# Designing a minibinder for a Bradyrhizobium substrate binding protein

The target was an ABC transporter substrate binding protein from an unclassified Bradyrhizobium.

Target sequence: MAKGSPNALLVINDATIIDMRERIASLALSHRIPVFSSIPEMTDVGGIVGYGTPRADLYRRSAYYVKRILDGAQPADLAVEQPTRIELSIDLKTAKALGITIPDTLLARADRVIE

Starting binder sequence: SPEYSLDDFSEEQQDIFFEIAEKNGMIIVPSEGGILVFVGPDDPEYERYAADYYERYRRRRRRR

Folding the sequences together gives this model.
Amino acid sequence: MAKGSPNALLVINDATIIDMRERIASLALSHRIPVFSSIPEMTDVGGIVGYGTPRADLYRRSAYYVKRILDGAQPADLAVEQPTRIELSIDLKTAKALGITIPDTLLARADRVIE
Amino acid sequence: SPEYSLDDFSEEQQDIFFEIAEKNGMIIVPSEGGILVFVGPDDPEYERYAADYYERYRRRRRRR
Repeated sequence: MAKGSPNALLVINDATIIDMRERIASLALSHRIPVFSSIPEMTDVGGIVGYGTPRADLYRRSAYYVKRILDGAQPADLAVEQPTRIELSIDLKTAKALGITIPDTLLARADRVIE
Repeated sequence: SPEYSLDDFSEEQQDIFFEIAEKNGMIIVPSEGGILVFVGPDDPEYERYAADYYERYRRRRRRR
């Protein structure tokens, strides 16, 4: 039986490994390992905290970039133009179940809290 | 291939991760595969990395 504090995993938002991130979160939860992520939707698959650009927004942004390039924009110019929407999602119920304390200042800032 | 470290996250993301780690008595250490690991004082890696971690964290909070 694991008696010490669990190690938490922090998943980096990289499009080339996105499917692996979801598998990692699911496996970690099955072993009661807390997962933090830069993907807000990770709280839907076992992550405790996700802070970053939602996956759906990333898909919409990709389509926007393709349209801009087809309309003549240079790729370098697109890196400057795009503001990033950032979302904080917290699964407080799972955090409590795994013994992780979420600071009240973060709870007050959350766009979505699962209780 | 880039290193996966706290510096790969925005400063706002780093601040949230630091706040959670601090609240729970943990530090964040690097690992492979795009994964960072939170470790508590009972983990052997805690003593190895704690001084460097707190130096970087303190330095980052000084910047505006």

All structures, and all verdicts on whether a change helped binding, were computed rather than measured.

## The binder's pairing strand and nearby loops

The first variant combined Asp8Asn and Phe38Trp in the binder. Asp8, in a loop, only grazed target Ile12, while Phe38, on the second strand, made a backbone hydrogen bond with target Ala8 and packed against Ala8, Leu10 and Phe36. Predicted binding was essentially unchanged, so the starting design remained the running best. Trp38 reached target Ile100 but gave up Leu10 and the backbone bond, which may have been an even trade.

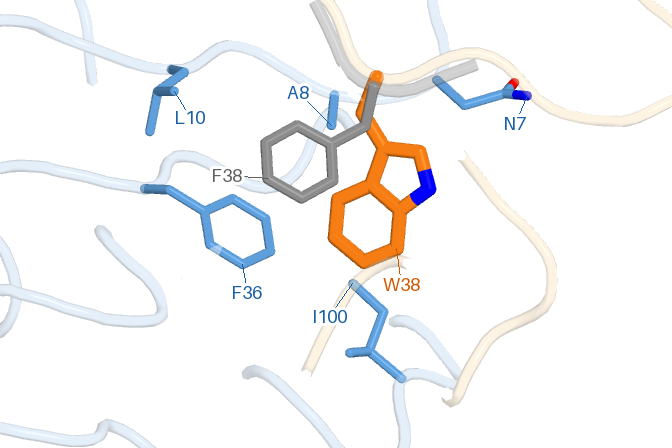
Phe38Trp, with the old side chain in gray, the new one in orange, and target Ala8, Leu10, Phe36 and Ile100 in blue. Here and below, any dashes link polar atoms that lie close in one sampled model; the discussion ignores those that don't recur across predictions.

Asp43Ile replaced a binder loop residue that hydrogen-bonded to target Asn7. The calculation strongly disfavored it, and no reliable complex emerged. An isoleucine side chain cannot accept a hydrogen bond, so the loss of that polar link was a likely cause.

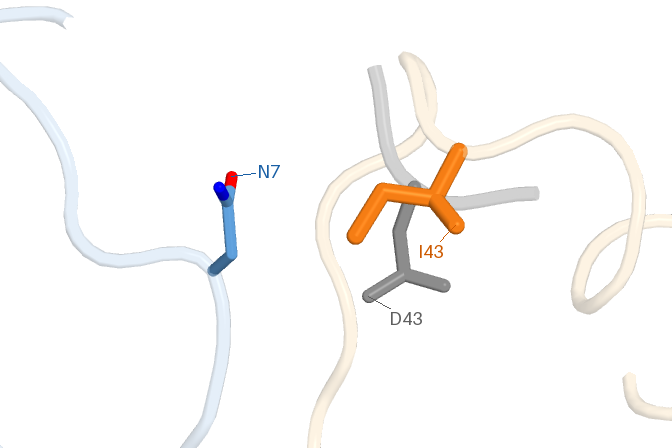
Asp43Ile beside target Asn7.

## Binder Asn24 and the strand edge

Asn24Gln lengthened a residue on the binder's first helix that lay against target Ile100 and Thr101 and hydrogen-bonded to the Thr101 backbone. The result was a large predicted loss, with the binder's placement left uncertain. Glutamine keeps the amide, but its extra methylene probably put that group out of position for the bond.

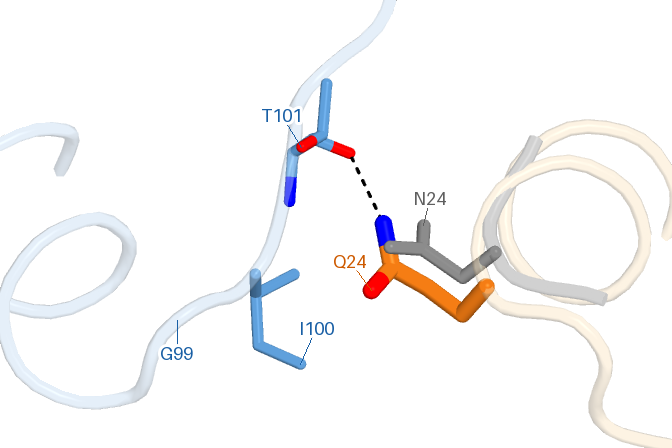
Asn24Gln near target Gly99, Ile100 and Thr101.

Asn24Ser put a shorter side chain at the same contact with target Ile100 and Thr101. It was predicted to impair binding severely and gave no dependable model. Serine can hydrogen-bond, but it may have been too short to reach the backbone, and it offers less surface for packing.

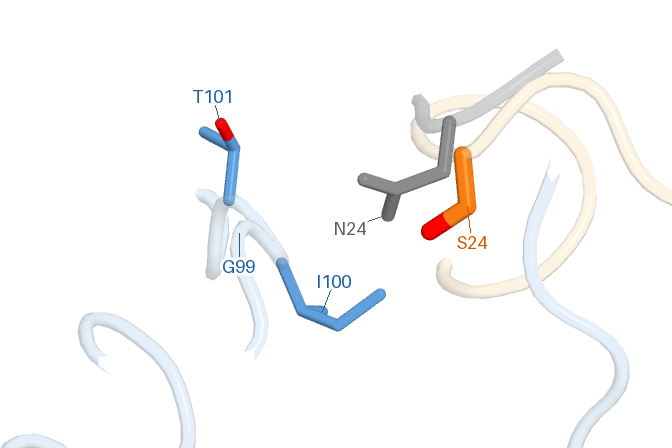
Asn24Ser with target Gly99, Ile100 and Thr101.

The next variant paired Asn24Ser with Val39Glu, at a strand position that brushed target Asn7. It was expected to be a much weaker binder and could not be placed with confidence. Since Asn24Ser alone had already been very costly, this said little about the glutamate.

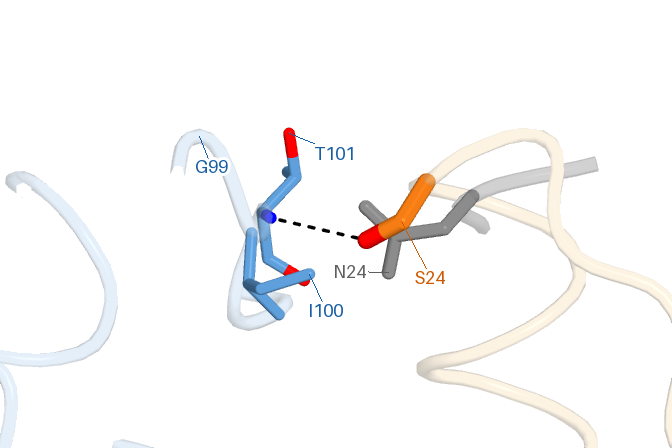
Asn24Ser from the paired variant, facing target Gly99, Ile100 and Thr101.

Gly34Arg was tried together with Phe38Trp. Binder Gly34, just before the second strand, shared a backbone hydrogen bond with target Ile12, and Phe38 paired with target Ala8. The combination was disfavored by the calculation, with no trustworthy arrangement to inspect. Trp38 had been tolerated earlier, so suspicion fell on fitting a bulky arginine where glycine had been, although that change was never tested alone.

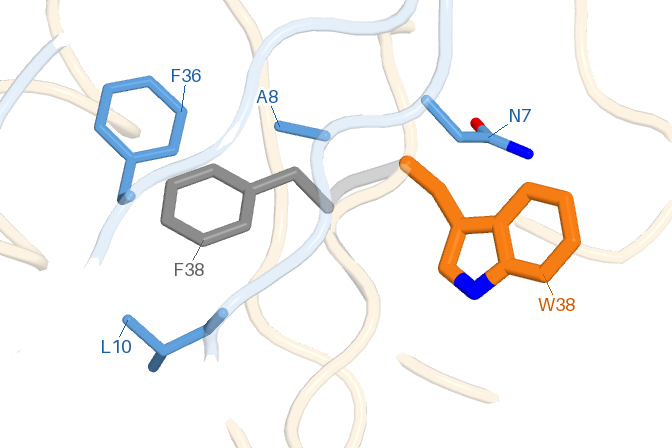
Phe38Trp overlaid on the earlier design's pose, with target Asn7, Ala8, Leu10 and Phe36.

Tyr4Met and Asn24Arg altered a binder loop residue with no lasting target contact and the asparagine bonded to target Thr101. Predicted binding fell sharply, and the complex was poorly defined. Arginine plausibly could not reproduce asparagine's short-range bond, but the two effects were not separated.

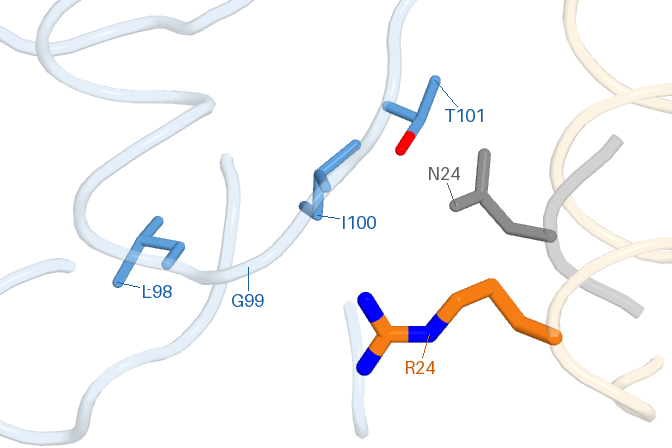
Asn24Arg alongside target Leu98, Gly99, Ile100 and Thr101.

Val39Asn changed only the strand residue that lightly touched target Asn7. This brought a predicted loss and no convincing placement. So faint a contact hardly explained it; valine favors strand geometry much more than asparagine does, so the binder's own strand may have suffered.

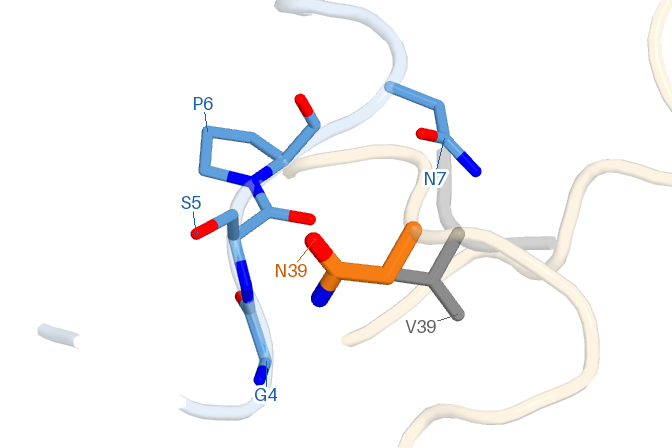
Val39Asn next to target Ser5, Pro6 and Asn7.

## The face of the binder's first helix

Ile16Lys put a charge where the binder's helix packed against target Tyr51, Leu88 and Leu106. The calculation disfavored it heavily and settled on no reliable complex. Those target residues form a largely nonpolar patch, where burying a lysine would probably cost hydration with little in return.

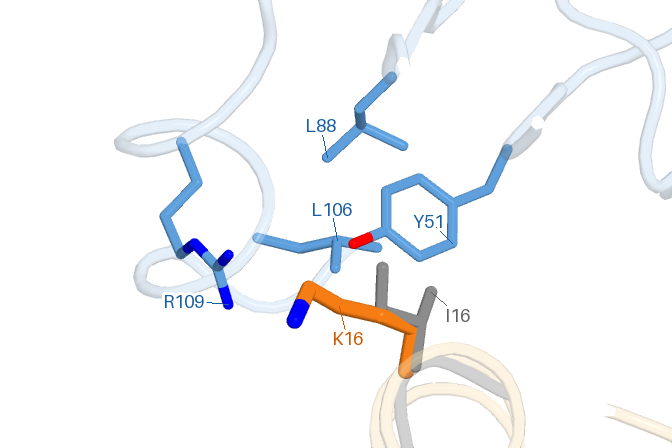
Ile16Lys among target Tyr51, Leu88, Leu106 and Arg109.

One helical turn along, Glu19Ser removed a glutamate that hydrogen-bonded to target Thr105. It was predicted to improve binding and became the running best. Ser19 only skimmed target Pro103 and Leu106. Elsewhere, binder Glu12 gained a hydrogen bond to target Tyr51, and binder Phe9 moved from target Leu10 to Val11 and Asn13, while some other packing was lost. The smaller, uncharged side chain may have let the helix settle more comfortably beside a nonpolar surface.

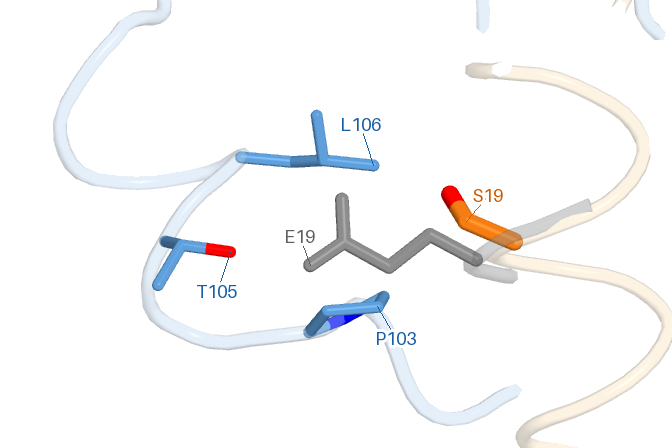
Glu19Ser near target Pro103, Thr105 and Leu106.

With Ser19 in place, Gln13Met replaced a helix residue that both packed against target Tyr51 and hydrogen-bonded to its backbone. The calculation showed no clear preference, and the change was not kept. Met13 lost the bond but contacted target Ser38 as well as Tyr51, so its packing may have compensated.

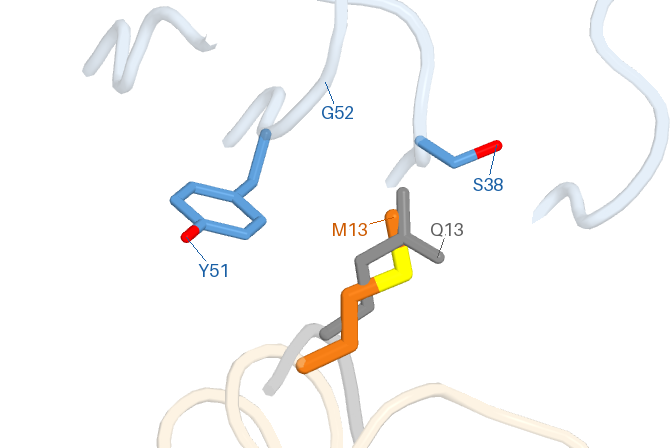
Gln13Met with target Ser38, Tyr51 and Gly52.

Ile20Tyr enlarged a helix residue nestled among target Phe36, Val49, Ile102 and Leu106. A large predicted loss followed, without a credible bound structure. This hydrophobic hollow probably had too little room for the ring and no good partner for its hydroxyl.

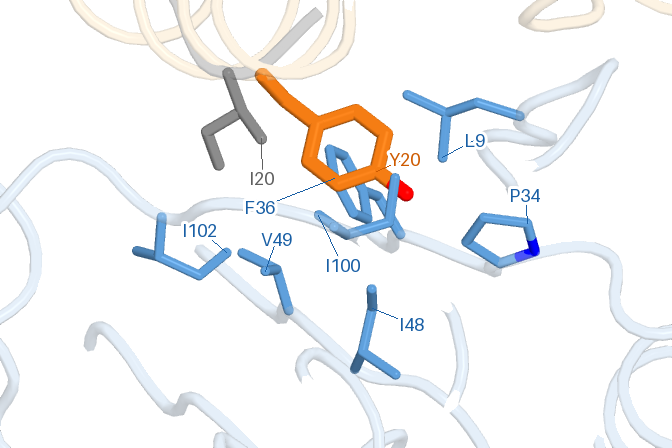
Ile20Tyr superimposed on the earlier design's pose, with target Phe36, Val49, Ile100 and Ile102.

## Strand, helix and N-terminal loop

Phe38Arg changed a strand residue that, in the running best, paired with the backbone of target Leu9 and packed against Leu9 and Val11. The variant was expected to be a weaker binder. The binder shifted, with Arg38 making backbone bonds to target Asn7 and Ala8 and a further hydrogen bond to Asn7. These polar contacts apparently did not repay the lost hydrophobic packing.

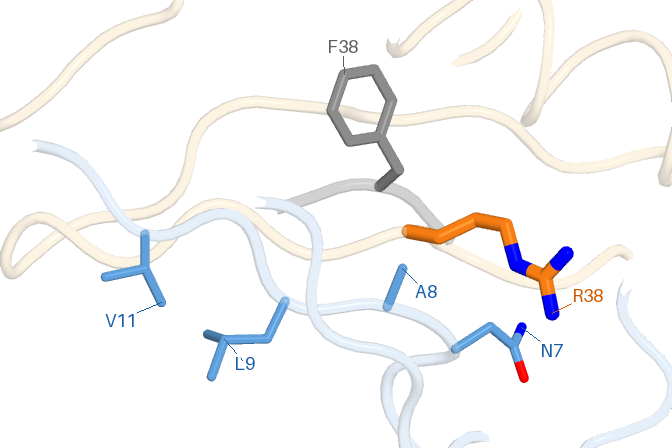
Phe38Arg beside target Asn7, Ala8, Leu9 and Val11.

Leu6Ile and Ile16Val came together. Binder Leu6, in the N-terminal loop, had no consistent target contact, and Ile16 rested on target Tyr51 and Leu106. The calculation favored the pair, and both were carried forward. Val16 kept the same partners and Ile6 just reached target Leu10. Binder Phe9 and Phe17 returned from target Val11 to Leu10, and binder Tyr4 picked up target Ile12. A subtle reseating of the nonpolar surface may explain the gain, though neither change could be credited alone.

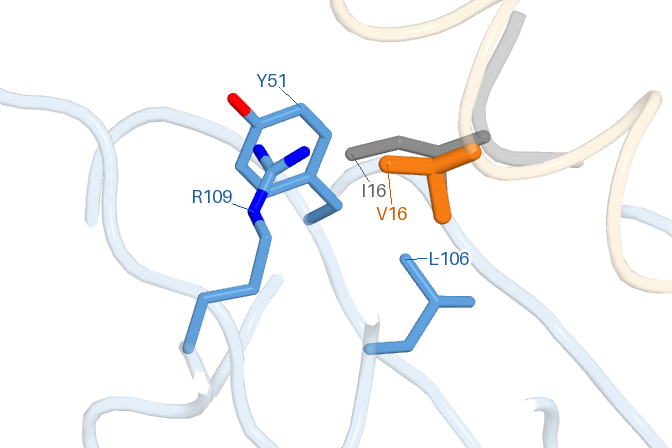
Ile16Val facing target Tyr51, Leu106 and Arg109.

Glu12Arg and Asn24Tyr altered two helix residues, the first lying against target Tyr51 and the second bonded to target Thr101. Together they were predicted to impair binding greatly, and no dependable complex formed. Losing the asparagine's backbone bond would fit the earlier results at position 24, but Arg12 may also have contributed.

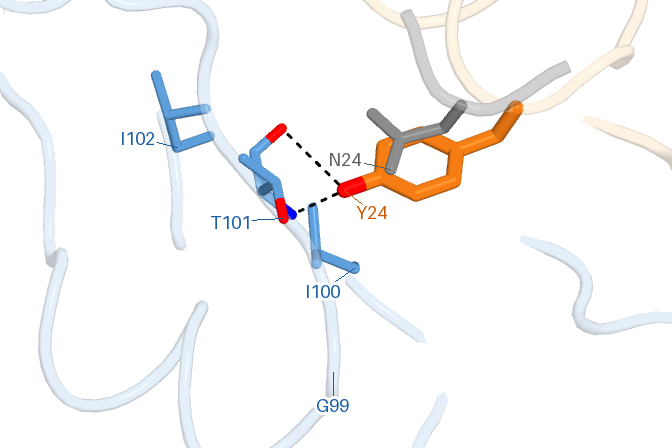
Asn24Tyr near target Gly99, Ile100, Thr101 and Ile102.

Lys23Gln was combined with Val37Arg. On the binder's helix, Lys23 lay across target Thr101 and Pro103, while on its strand Val37 grazed target Ala8 and Leu9. Predicted binding held level, and neither change was adopted. Gln23 retained the lysine's contacts, suggesting that the charge there was not essential, and Arg37 stayed at the margin of the interface.

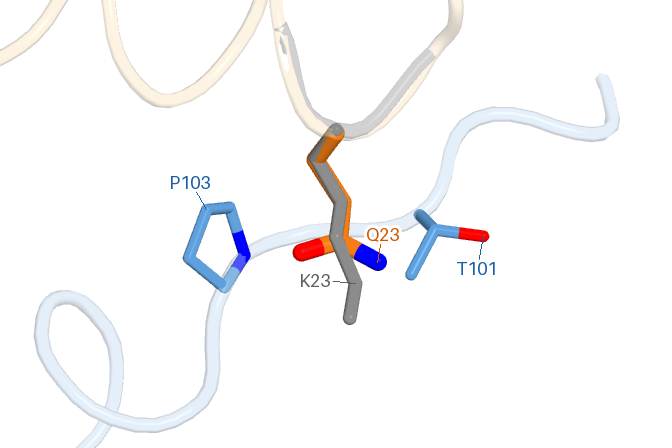
Lys23Gln with target Thr101 and Pro103.

Val37Pro placed a proline at that same strand position, beside target Ala8 and Leu9. It gave a predicted gain and joined the running best. Pro37 itself touched target Pro6, Ala8 and Leu9 only lightly, but binder Ile35 now packed against target Ile24, and binder Leu36 against target Ile12. Proline often disrupts strands. Here, however, the flanking residues made the backbone bonds to the target, so its ring may have held the strand in a useful shape without breaking the pairing.

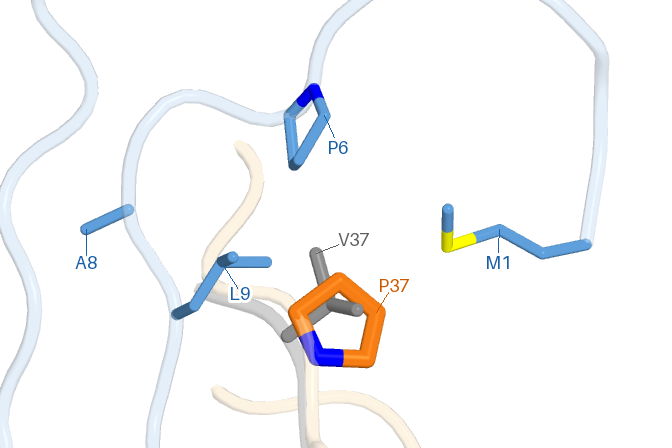
Val37Pro next to target Pro6, Ala8 and Leu9.

Phe18Tyr and Phe38Met followed. Binder Phe18, on the helix, had no persistent target contact, whereas Phe38 now made backbone bonds with target Asn7 and Ala8 and packed against Ala8, Leu9, Leu10 and Phe36. This variant was expected to be a stronger binder and became the running best. Met38 preserved those contacts, and Tyr18 remained off the interface. Binder Met26, Ile28 and Val39 gained packing against target Ala8, Leu10 and Pro6 respectively, while binder Glu12 lost its bond to target Tyr51. Flexible methionine may have let its neighbors close in, but an indirect effect of Tyr18 could not be excluded.

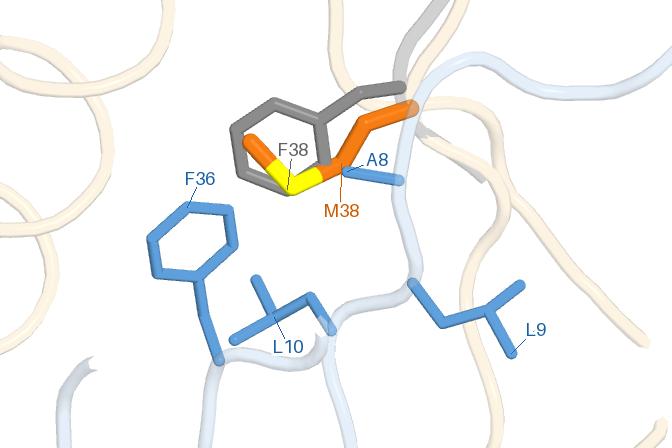
Phe38Met among target Ala8, Leu9, Leu10 and Phe36.

Glu3Pro changed a residue in the binder's N-terminal loop that made no regular contact with the target. The calculation was indifferent, so the running best stood. Pro3 did not engage the target either, which probably explained the lack of effect.

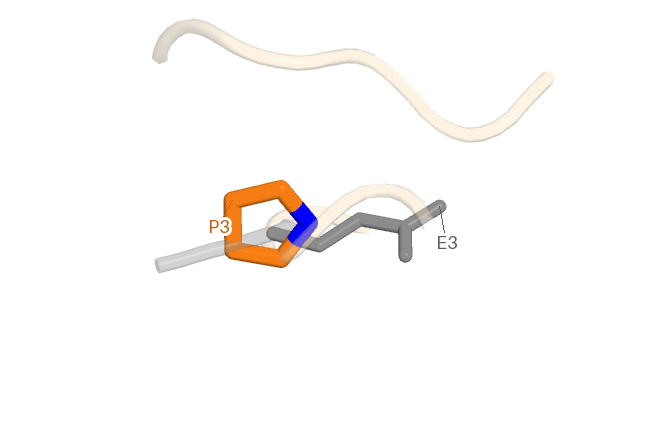
Glu3Pro, with no target residue near enough to be drawn.

## The whole interface

The best design carried Leu6Ile, Ile16Val, Phe18Tyr, Glu19Ser, Val37Pro and Phe38Met. It was predicted to bind far better than the starting design, and its interface was modelled with confidence.

Final binder sequence: SPEYSIDDFSEEQQDVFYSIAEKNGMIIVPSEGGILPMVGPDDPEYERYAADYYERYRRRRRRR

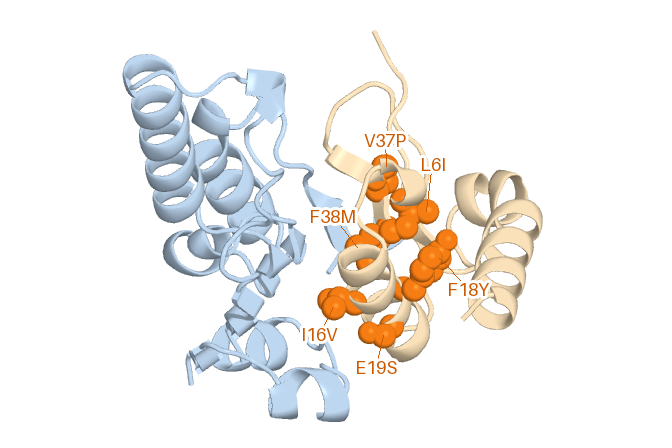
The final complex, with the target in pale blue, the binder in pale orange and the side chains that differ from the start as orange spheres.

The predictions favored a binder that paired a strand with target residues 7 to 12, through the backbones of binder Gly34, Leu36, Met38 and Gly40, and covered that stretch with nonpolar side chains. Binder Phe9, Phe17, Ile28, Leu36 and Met38 all gathered around target Leu10. Binder position 38 suited a hydrophobic residue such as methionine or phenylalanine better than arginine, position 37 did best with proline, and position 39 preferred valine to asparagine.

On the binder's helix, the predictions favored compact aliphatic residues: valine or isoleucine at 16 against target Tyr51 and Leu106, and isoleucine at 20 against target Phe36, Val49 and Leu106. Serine was preferred to glutamate at 19, while positions 13 and 23 tolerated replacements that kept their packing. The changes to avoid were lysine at 16, a bulky ring at 20, and the loss of the short polar residues Asp43 and Asn24. Every variant that replaced binder Asn24, and so disturbed its link to the backbone of target Thr101, was predicted to bind far more weakly.